# Editing a minibinder against a DUF4349 domain-containing protein

The target is a DUF4349 domain-containing protein from Bacteroidota.

Target sequence: MPGTEHHKMVYDVTLRIAIDEIDSAAVRIKRTVYSKKGMIVEASLNKTVCRVPAKRLEQTLQQLSALGKVRYKNIVAKDVTDTYYDFKIRLENAQKANNRYLELLKRANNVTDILRIEKEVERLTEKIETLKARLDNLDRMIDYSTITIEYSRREKPGLIGYIGVGLYHSVKWLFVRN

Starting binder: EEPNLPKNPGDPEGDMKQMFDYLKREAAANPAGKAVTVTRSGTTLTITRYDDDDGEKLFDRFARPALRFFA

The predicted pose of the binder on its target:
């Protein structure tokens, strides 16, 4: 009977933005992430990977999307509630078993039994540490959502481009007329 | 605008299917819903928007209920 009162959710977001002022894009992205108490995991010329508190994911996405024209937006929502409580139950059971072996060790009075019990304690200790590490990892993924932002220079037909299209059609008309 | 869907965190796959079914209905009811793709695999829900002038507002219409339902 897990006392599950809330979903344990992991969010992973990919955002691709065309930005007019590409030279300042990384600084603006970083400022936005920090203002939401996030952190930068990876940064390159055209890509930033960050983690933000899950509670602030919606706000963060809104502000990041406003930096330019969104070309692609993808959100993956994974419910890890069952996985989380499976690890938690396994950990509690391993801890209980370990405690029972430790009590047996207090009463053991021959070398063979002591060695057998210590071997089981060692095995359970390794299992406990593995389960703790898995739960710690899940807790981090639940508490902080990952956002991958890819950004590029916004391509707009300028006046020169508009004139170029007009000239092309004029020249084409001359050659095709024939 | 947010759906009033029953929530049972003890049944994550059921809640995920419920949200997926809701979003598919919303996409079918909206002519612009083609700009947003919603897929589900077990307890994983994916909402994707491709380059479309109206897709930004429509994506938020789908993403917001999902984010808040599971909060």
């Amino acid at each position: 009977m897990p006392g599950t009162e809330h979903h344990k959710m992991v969010y992973d977001v990919t955002l691709r933005i065309a930005i007019d002022e590409i030279d300042s894009a990384a600084v603006r992205i970083k400022r936005t992430v920090y203002s939401k108490k996030g952190m930068i995991v990876e940064a390159s010329l055209n890509k930033t990977v960050c983690r933000v508190p899950a509670k602030r994911l919606e706000q963060t996405l809104q502000q990041l999307s406003a930096l330019g024209k969104v070309r692609y937006k993808n959100i993956v929502a994974k419910d890890v509630t069952d996985t989380y409580y499976d690890f938690k139950i396994r950990l509690e059971n391993a801890q209980k078993a370990n405690n029972r072996y430790l009590e047996l060790l207090k009463r053991a009075n021959n070398v063979t039994d002591i060695l057998r019990i210590e071997k089981e304690v060692e095995r359970l200790t390794e299992k406990i540490e593995t389960l703790k590490a898995r739960l710690d990892n899940l807790d981090r993924m639940i508490d902080y959502s990952t956002i991958t932002i890819e950004y590029s220079r916004r391509e707009k037909p300028g006046l020169i481009g508009y004139i170029g299209v007009g000239l092309y059609h004029s020249v084409k008309w001359l050659f095709v007329r024939n | 605008e947010e759906p009033n869907l029953p929530k049972n965190p003890g049944d994550p796959e059921g809640d995920m299917k419920q949200m997926f079914d809701y979003l598919k209905r919303e996409a079918a009811a909206n002519p612009a819903g083609k700009a947003v793709t919603v897929t589900r695999s077990g307890t994983t829900l994916t909402i994707t928007r491709y380059d479309d002038d109206d897709g930004e507002k429509l994506f938020d219409r789908f993403a917001r209920p999902a984010l808040r339902f599971f909060a």

All structures and effects described here are computed predictions of the binding interface, not measurements.

## Round 1: Glutamate in place of Ala66

What does glutamate do here, in the binder's third helix?

Prediction: The variant binds worse. Ala66 grazes target Tyr11, whereas glutamate finds no lasting partner. The binder shifts, gaining some packing but losing its Arg64 salt bridge to target Glu58 and its Leu67 contact with Tyr11. The larger, charged side chain may fit poorly here.

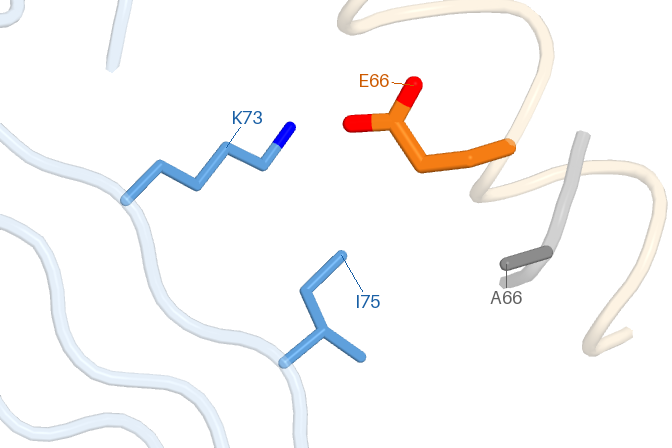
Glutamate in place of Ala66 near target Lys73 and Ile75, with the old binder overlaid on the new pose (old side chain gray, new orange, target residues blue). These views use one predicted model apiece and draw its polar contacts as dashes; the text follows the consensus of the predictions, so the two can differ.

## Round 2: Isoleucine in place of Arg68

What if this charge on the same helix becomes hydrophobic?

Prediction: Binding is weaker. Binder Arg68 forms a salt bridge with target Glu58, and isoleucine makes no stable contact in return. Losing the charge pair probably contributes.

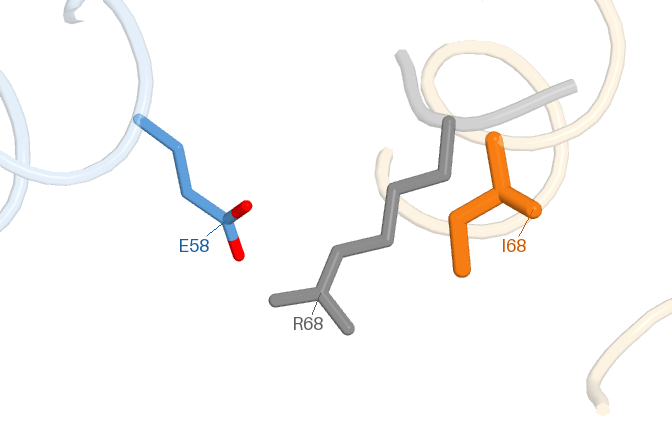
Isoleucine in place of Arg68, with target Glu58.

## Round 3: Isoleucine in place of Leu67

Does side-chain branching matter at this third-helix position?

Prediction: Affinity is essentially unchanged. Binder Leu67 rests against target Tyr11 and Glu58. Isoleucine keeps Tyr11, adds a backbone hydrogen bond to it and trades Glu58 for Ile75, so either hydrophobic shape seems to serve. The starting binder remains the working design.

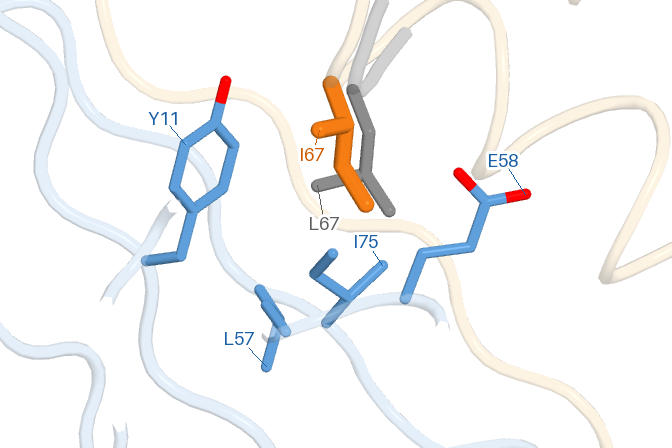
Isoleucine in place of Leu67, with target Tyr11, Leu57, Glu58 and Ile75.

## Round 4: Tryptophan in place of Phe69

How does a larger aromatic ring fare near the binder's C-terminus?

Prediction: The edit is expected to enhance affinity, and it enters the working design. Phe69 only brushes target His7, tryptophan has no persistent target contact, and binder Asp51 loses its salt bridge to target Arg71. The contacts do not explain the gain.

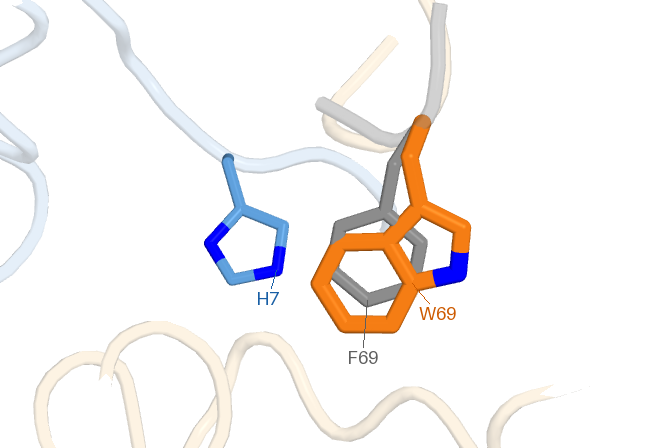
Tryptophan in place of Phe69, with target His7.

## Round 5: Valine in place of Leu45, glycine in place of Ala63

What happens when side chains shrink in both the binder's second strand and its third helix?

Prediction: Binding is much weaker, and no reliable pose emerges. Leu45 normally pairs backbones with target Ala77, while Ala63 lies at the edge of target Ile75. Glycine may destabilize the helix, though the two edits are not separated here.

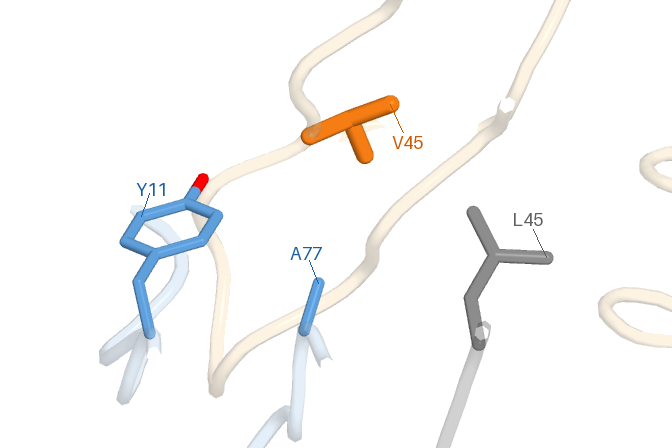
Valine in place of Leu45, overlaid on the earlier pose, with target Tyr11 and Ala77.

## Round 6: Glutamate in place of Gly10, leucine in place of Ala63

What comes of larger side chains in the binder's opening loop and third helix?

Prediction: The variant binds about as well as the working design, which stands. Glutamate settles against target Met1 and leucine against target Leu61 and Ile75, where the old residues hardly reach. Binder Leu67 loses target Leu57, however, and the added contacts bring no net benefit.

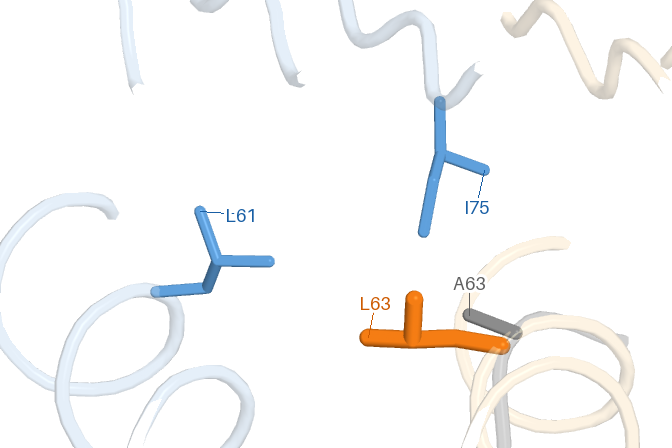
Leucine in place of Ala63, with target Leu61 and Ile75.

## Round 7: Glutamate in place of Phe59, lysine in place of Leu67, methionine in place of Phe70

How does the binder respond to changing three hydrophobic residues of its third helix?

Prediction: It binds far worse, with no dependable pose. On the target, Phe59 ordinarily covers Lys73 and Ile75, Leu67 meets Tyr11, Leu57 and Glu58, and Phe70 meets His7 and Met9. Putting two charges on this largely nonpolar face plausibly disrupts it, but no single edit can be blamed.

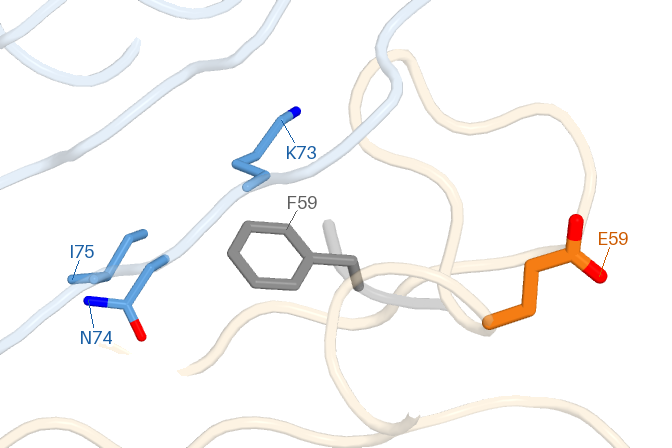
Glutamate in place of Phe59, overlaid on the earlier pose, with target Lys73, Asn74 and Ile75.

## Round 8: Glutamate in place of Pro9, glutamate in place of Asp51, glutamine in place of Glu56

What follows from two edits in binder loops and one in the third helix?

Prediction: Together they are expected to reduce affinity sharply. Glu51 gains a salt bridge and backbone pairing with target Arg71, while Gln56 loses a faint touch on target Val70. Glu9 gives up proline's packing against target Glu5, His6 and His7, and binder Lys7 leaves His7. Loosening this loop may outweigh the new bonds.

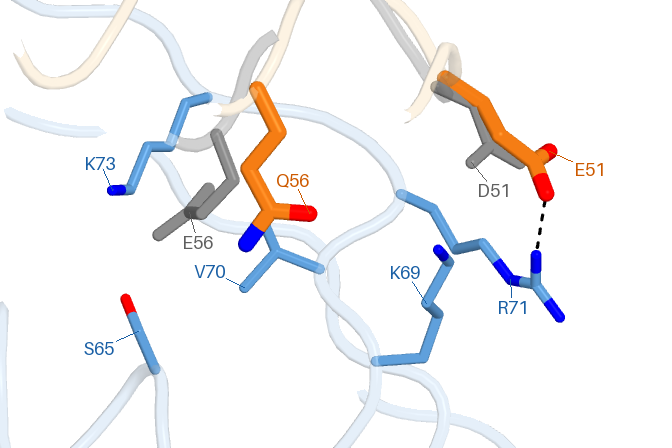
Glutamate in place of Asp51 and glutamine in place of Glu56, near target Val70, Arg71 and Lys73.

## Round 9: Alanine in place of Thr43, glycine in place of Asp53

What if side chains are trimmed in a binder loop and early in the third helix?

Prediction: The variant binds worse. Alanine keeps the backbone pairing with target Asp79 but loses threonine's packing and extra hydrogen bond there. Glycine drops a marginal contact with target Lys69. Either the lost Asp79 contacts or a more flexible helix could be responsible.

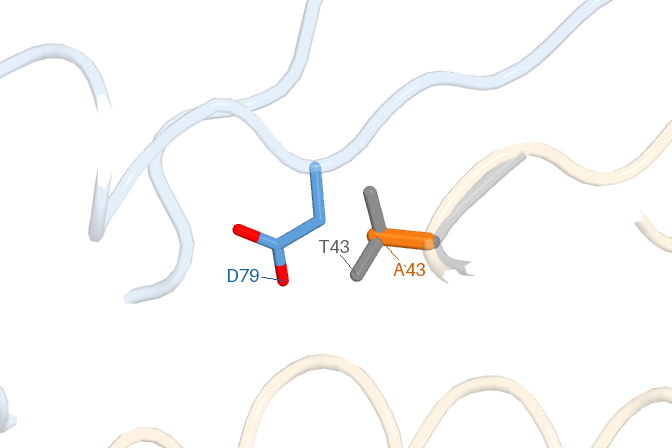
Alanine in place of Thr43, with target Asp79.

## Round 10: Tyrosine in place of Arg49

What does an aromatic residue do in the binder's second strand?

Prediction: Binding stays about the same, and the edit is not kept. Tyrosine preserves the backbone pairing with target Lys73 and lies against that residue, but lacks arginine's hydrogen bond to the target Val70 backbone. That bond appears dispensable.

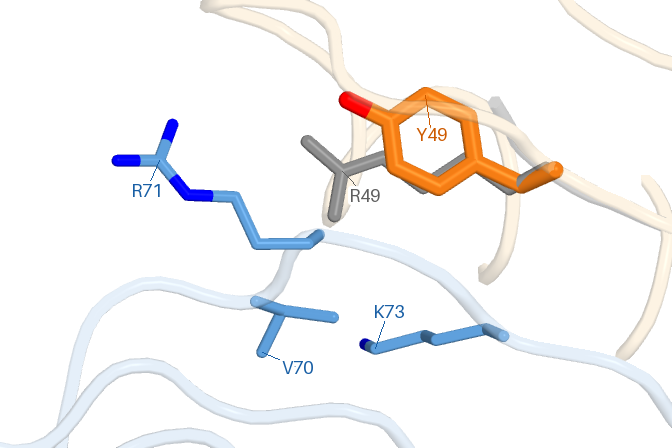
Tyrosine in place of Arg49, with target Val70, Arg71 and Lys73.

## Round 11: Valine in place of Arg49, methionine in place of Ala63

How do hydrophobic replacements fare at these strand and helix positions?

Prediction: Binding is stronger, and both edits join the working design. Valine, well suited to strands, loses the bond to target Val70 but keeps the backbone pairing with target Lys73. Methionine reaches across target Lys73, Asn74 and Ile75, far beyond alanine. That packing may help, but leucine also added contacts in round 6 without a gain, so credit stays with the pair.

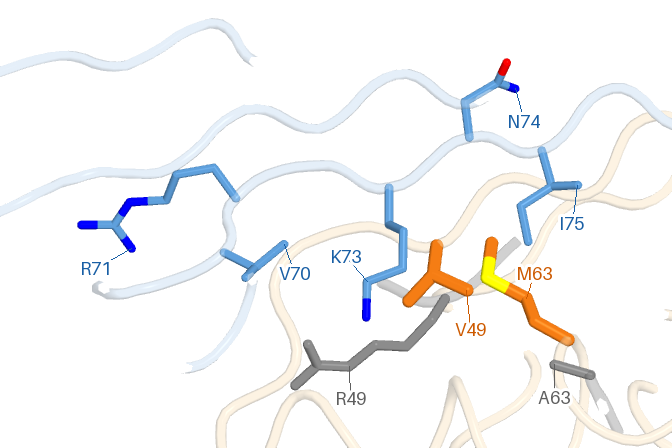
Valine in place of Arg49 and methionine in place of Ala63, with target Val70, Arg71, Lys73, Asn74 and Ile75.

## Round 12: Serine in place of Asp53, serine in place of Asp54

Do these two acidic residues in the binder's third helix matter?

Prediction: Affinity holds roughly level, and the working design is unchanged. Ser53 only skims target Lys69, where aspartate makes a salt bridge, and neither residue at position 54 engages the target consistently. The bridge seems to contribute little.

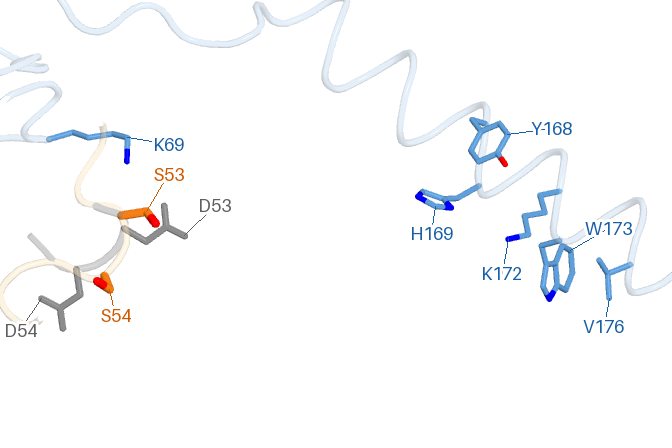
Serines in place of Asp53 and Asp54, with target Lys69, Tyr168, His169, Lys172, Trp173 and Val176.

## Round 13: Isoleucine in place of Asp15, valine in place of Ile47, aspartate in place of Glu56

What is the effect of editing the binder's first helix, second strand and third helix together?

Prediction: Binding is far weaker. Ile15 still touches target His7 but cannot make aspartate's hydrogen bond, and binder Lys7 and Pro9 lose target His7 and His6, respectively. Val47 keeps the backbone pairing with target Ile75, and position 56 remains peripheral. The loosened hold on the histidines is a plausible cause.

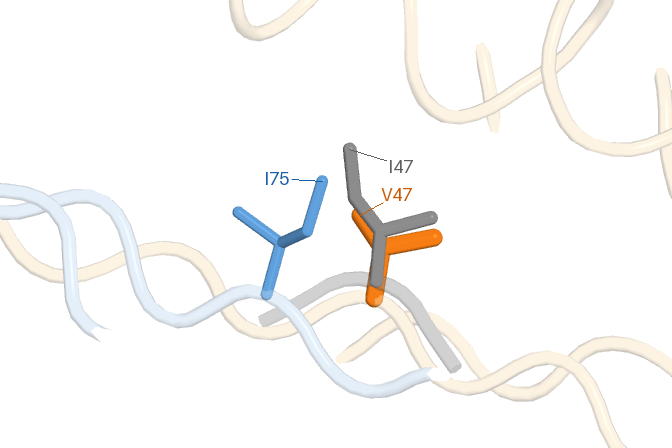
Valine in place of Ile47, with target Ile75.

## Round 14: Glutamine in place of Asp15, asparagine in place of Leu45, methionine in place of Glu56

How does a different trio fare in those same binder segments?

Prediction: The variant binds much worse. Met56 gains packing on target Val70, Tyr72 and Lys73, and Asn45 keeps the backbone pairing with target Ala77. Gln15 loses target His7, though, and binder Lys7 and Pro9 again shed contacts with the target's N-terminal loop. This suggests Asp15 helps anchor that region, although it is never changed alone.

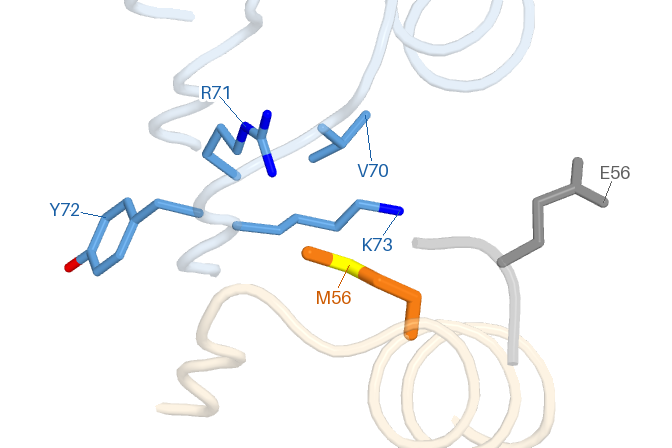
Methionine in place of Glu56, with the old binder overlaid on the new pose, beside target Val70, Arg71, Tyr72 and Lys73.

## Round 15: Aspartate in place of Thr48, threonine in place of Arg64

What happens with an acid added to the binder's second strand and a base removed from its third helix?

Prediction: These edits are expected to reduce affinity. Asp48 retains threonine's contacts with target Tyr72 and Asn74 and adds a hydrogen bond to Tyr72. Thr64 scarcely reaches target Glu58, losing arginine's packing and salt bridge. That loss may matter, as may aspartate's poor fit to strands.

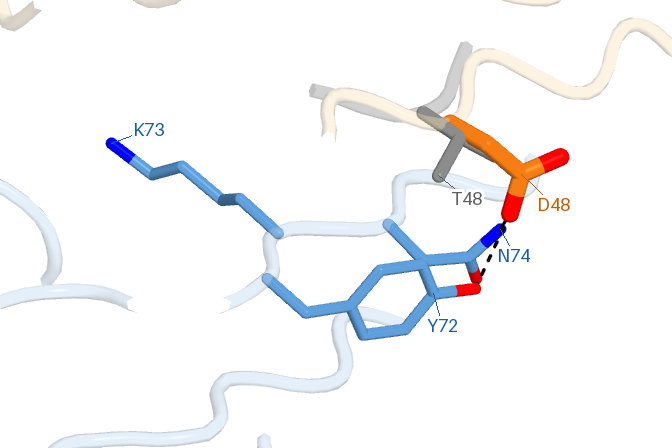
Aspartate in place of Thr48, with target Tyr72, Lys73 and Asn74.

## Round 16: Leucine in place of Lys7, arginine in place of Pro12, isoleucine in place of Leu45

What do two edits near the binder's N-terminus and one in its second strand bring?

Prediction: Binding is weaker. Arg12 adds a salt bridge to target Asp82 and a hydrogen bond to the target His6 backbone, and Ile45 still pairs with target Ala77. But Leu7 loses target His7, and binder Pro9 leaves target Glu5, His6 and His7. The new polar bonds apparently fail to compensate.

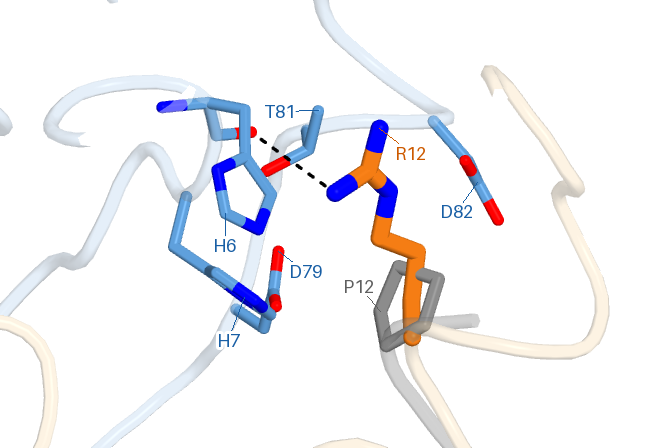
Arginine in place of Pro12, with target His6, His7, Asp79, Thr81 and Asp82.

## Round 17: Valine in place of Leu45, valine in place of Thr46, serine in place of Asp52

How do two valines in the binder's second strand and a serine in the following loop fare?

Prediction: There is no appreciable change in affinity, and the edits are set aside. Backbone bonds from Val45 to target Ala77 and from Ser52 to target Lys69 persist, while Val46 sits more firmly on target Val76. Binder Lys7 and Pro9 lose contacts, perhaps offset by binder Met16 meeting target Met9, Ala77 and Asp79. Valine is tolerated at position 45 here, which points toward glycine as the problem in round 5.

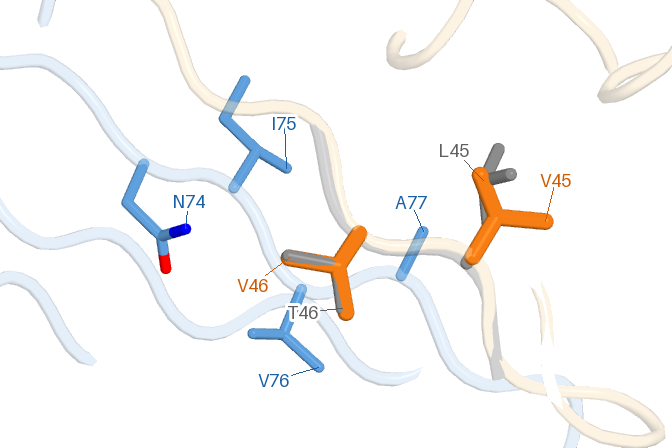
Valines in place of Leu45 and Thr46, with target Asn74, Ile75, Val76 and Ala77.

## Round 18: Leucine in place of Val36, lysine in place of Ser41, glutamate in place of Pro65

What results from two edits in the binder's first strand and one in its third helix?

Prediction: The variant binds better and becomes the working design. None of these positions holds a steady target contact, before or after. Elsewhere, binder Ile47 and Val49 gain packing on target Ile75 and Lys73, and binder Asp51 bridges to target Lys69, while other contacts fade, including the bridge from binder Arg68 to target Glu58. Removing proline may steady the helix, but the contacts do not settle the cause.

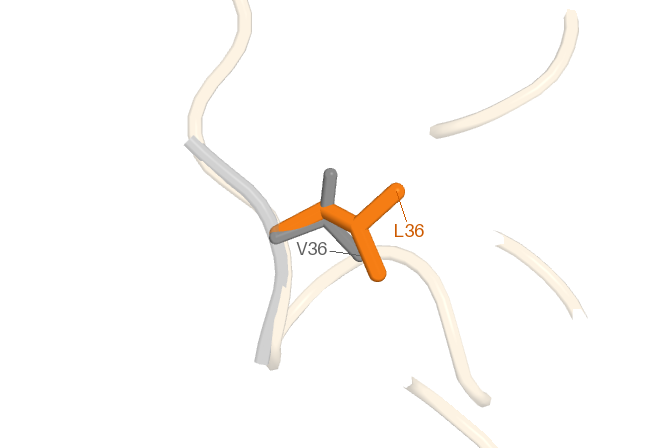
Leucine in place of Val36, with no target residue close enough to show.

## The final design

The best design overall carries the edits of rounds 4, 11 and 18: Leu36, Lys41, Val49, Met63, Glu65 and Trp69. It is predicted to bind far better than the starting binder, with a confidently modelled interface.

Final binder: EEPNLPKNPGDPEGDMKQMFDYLKREAAANPAGKALTVTRKGTTLTITVYDDDDGEKLFDRFMREALRWFA

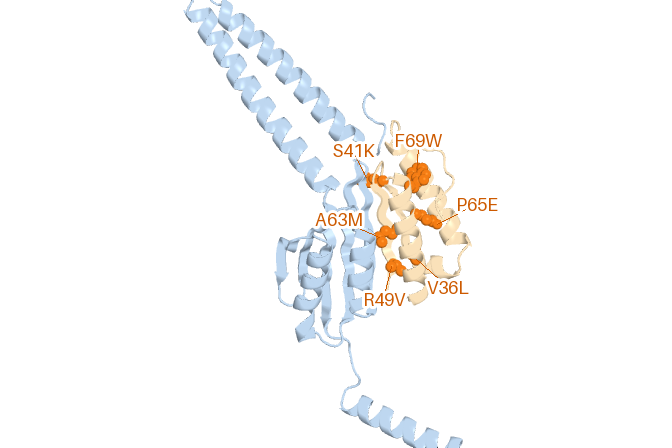
The final complex, with the target pale blue, the binder pale orange and side chains that differ from the start as orange spheres.

## What this target wants from a binder

The predictions favor a binder strand paired along the target's own, with binder positions 43, 45, 47, 49 and 51 bonding to the backbones of target Asp79, Ala77, Ile75, Lys73 and Arg71. Strand-friendly hydrophobic residues suit 45, 47 and 49, and threonine appears useful at 43 and 48.

Alongside, they favor a hydrophobic helix face: binder Phe59 and Met63 over target Ile75, leucine or isoleucine at 67 against target Tyr11, and Phe70 against target His7 and Met9. Binder Arg64 complements target Glu58, and acids at 51, 56 and 60 meet target Lys69, Arg71 and Lys73. Binder Lys7, Pro9 and Asp15 hold the target's N-terminal loop around His7.

The modelled results argue against charges on the hydrophobic face, glycine in the third helix, removing Arg64 or Arg68, and replacing the residues that hold His7, though much of this evidence comes from combined edits. Extra contacts alone do not ensure stronger predicted binding, and positions with no steady target contact can still improve it.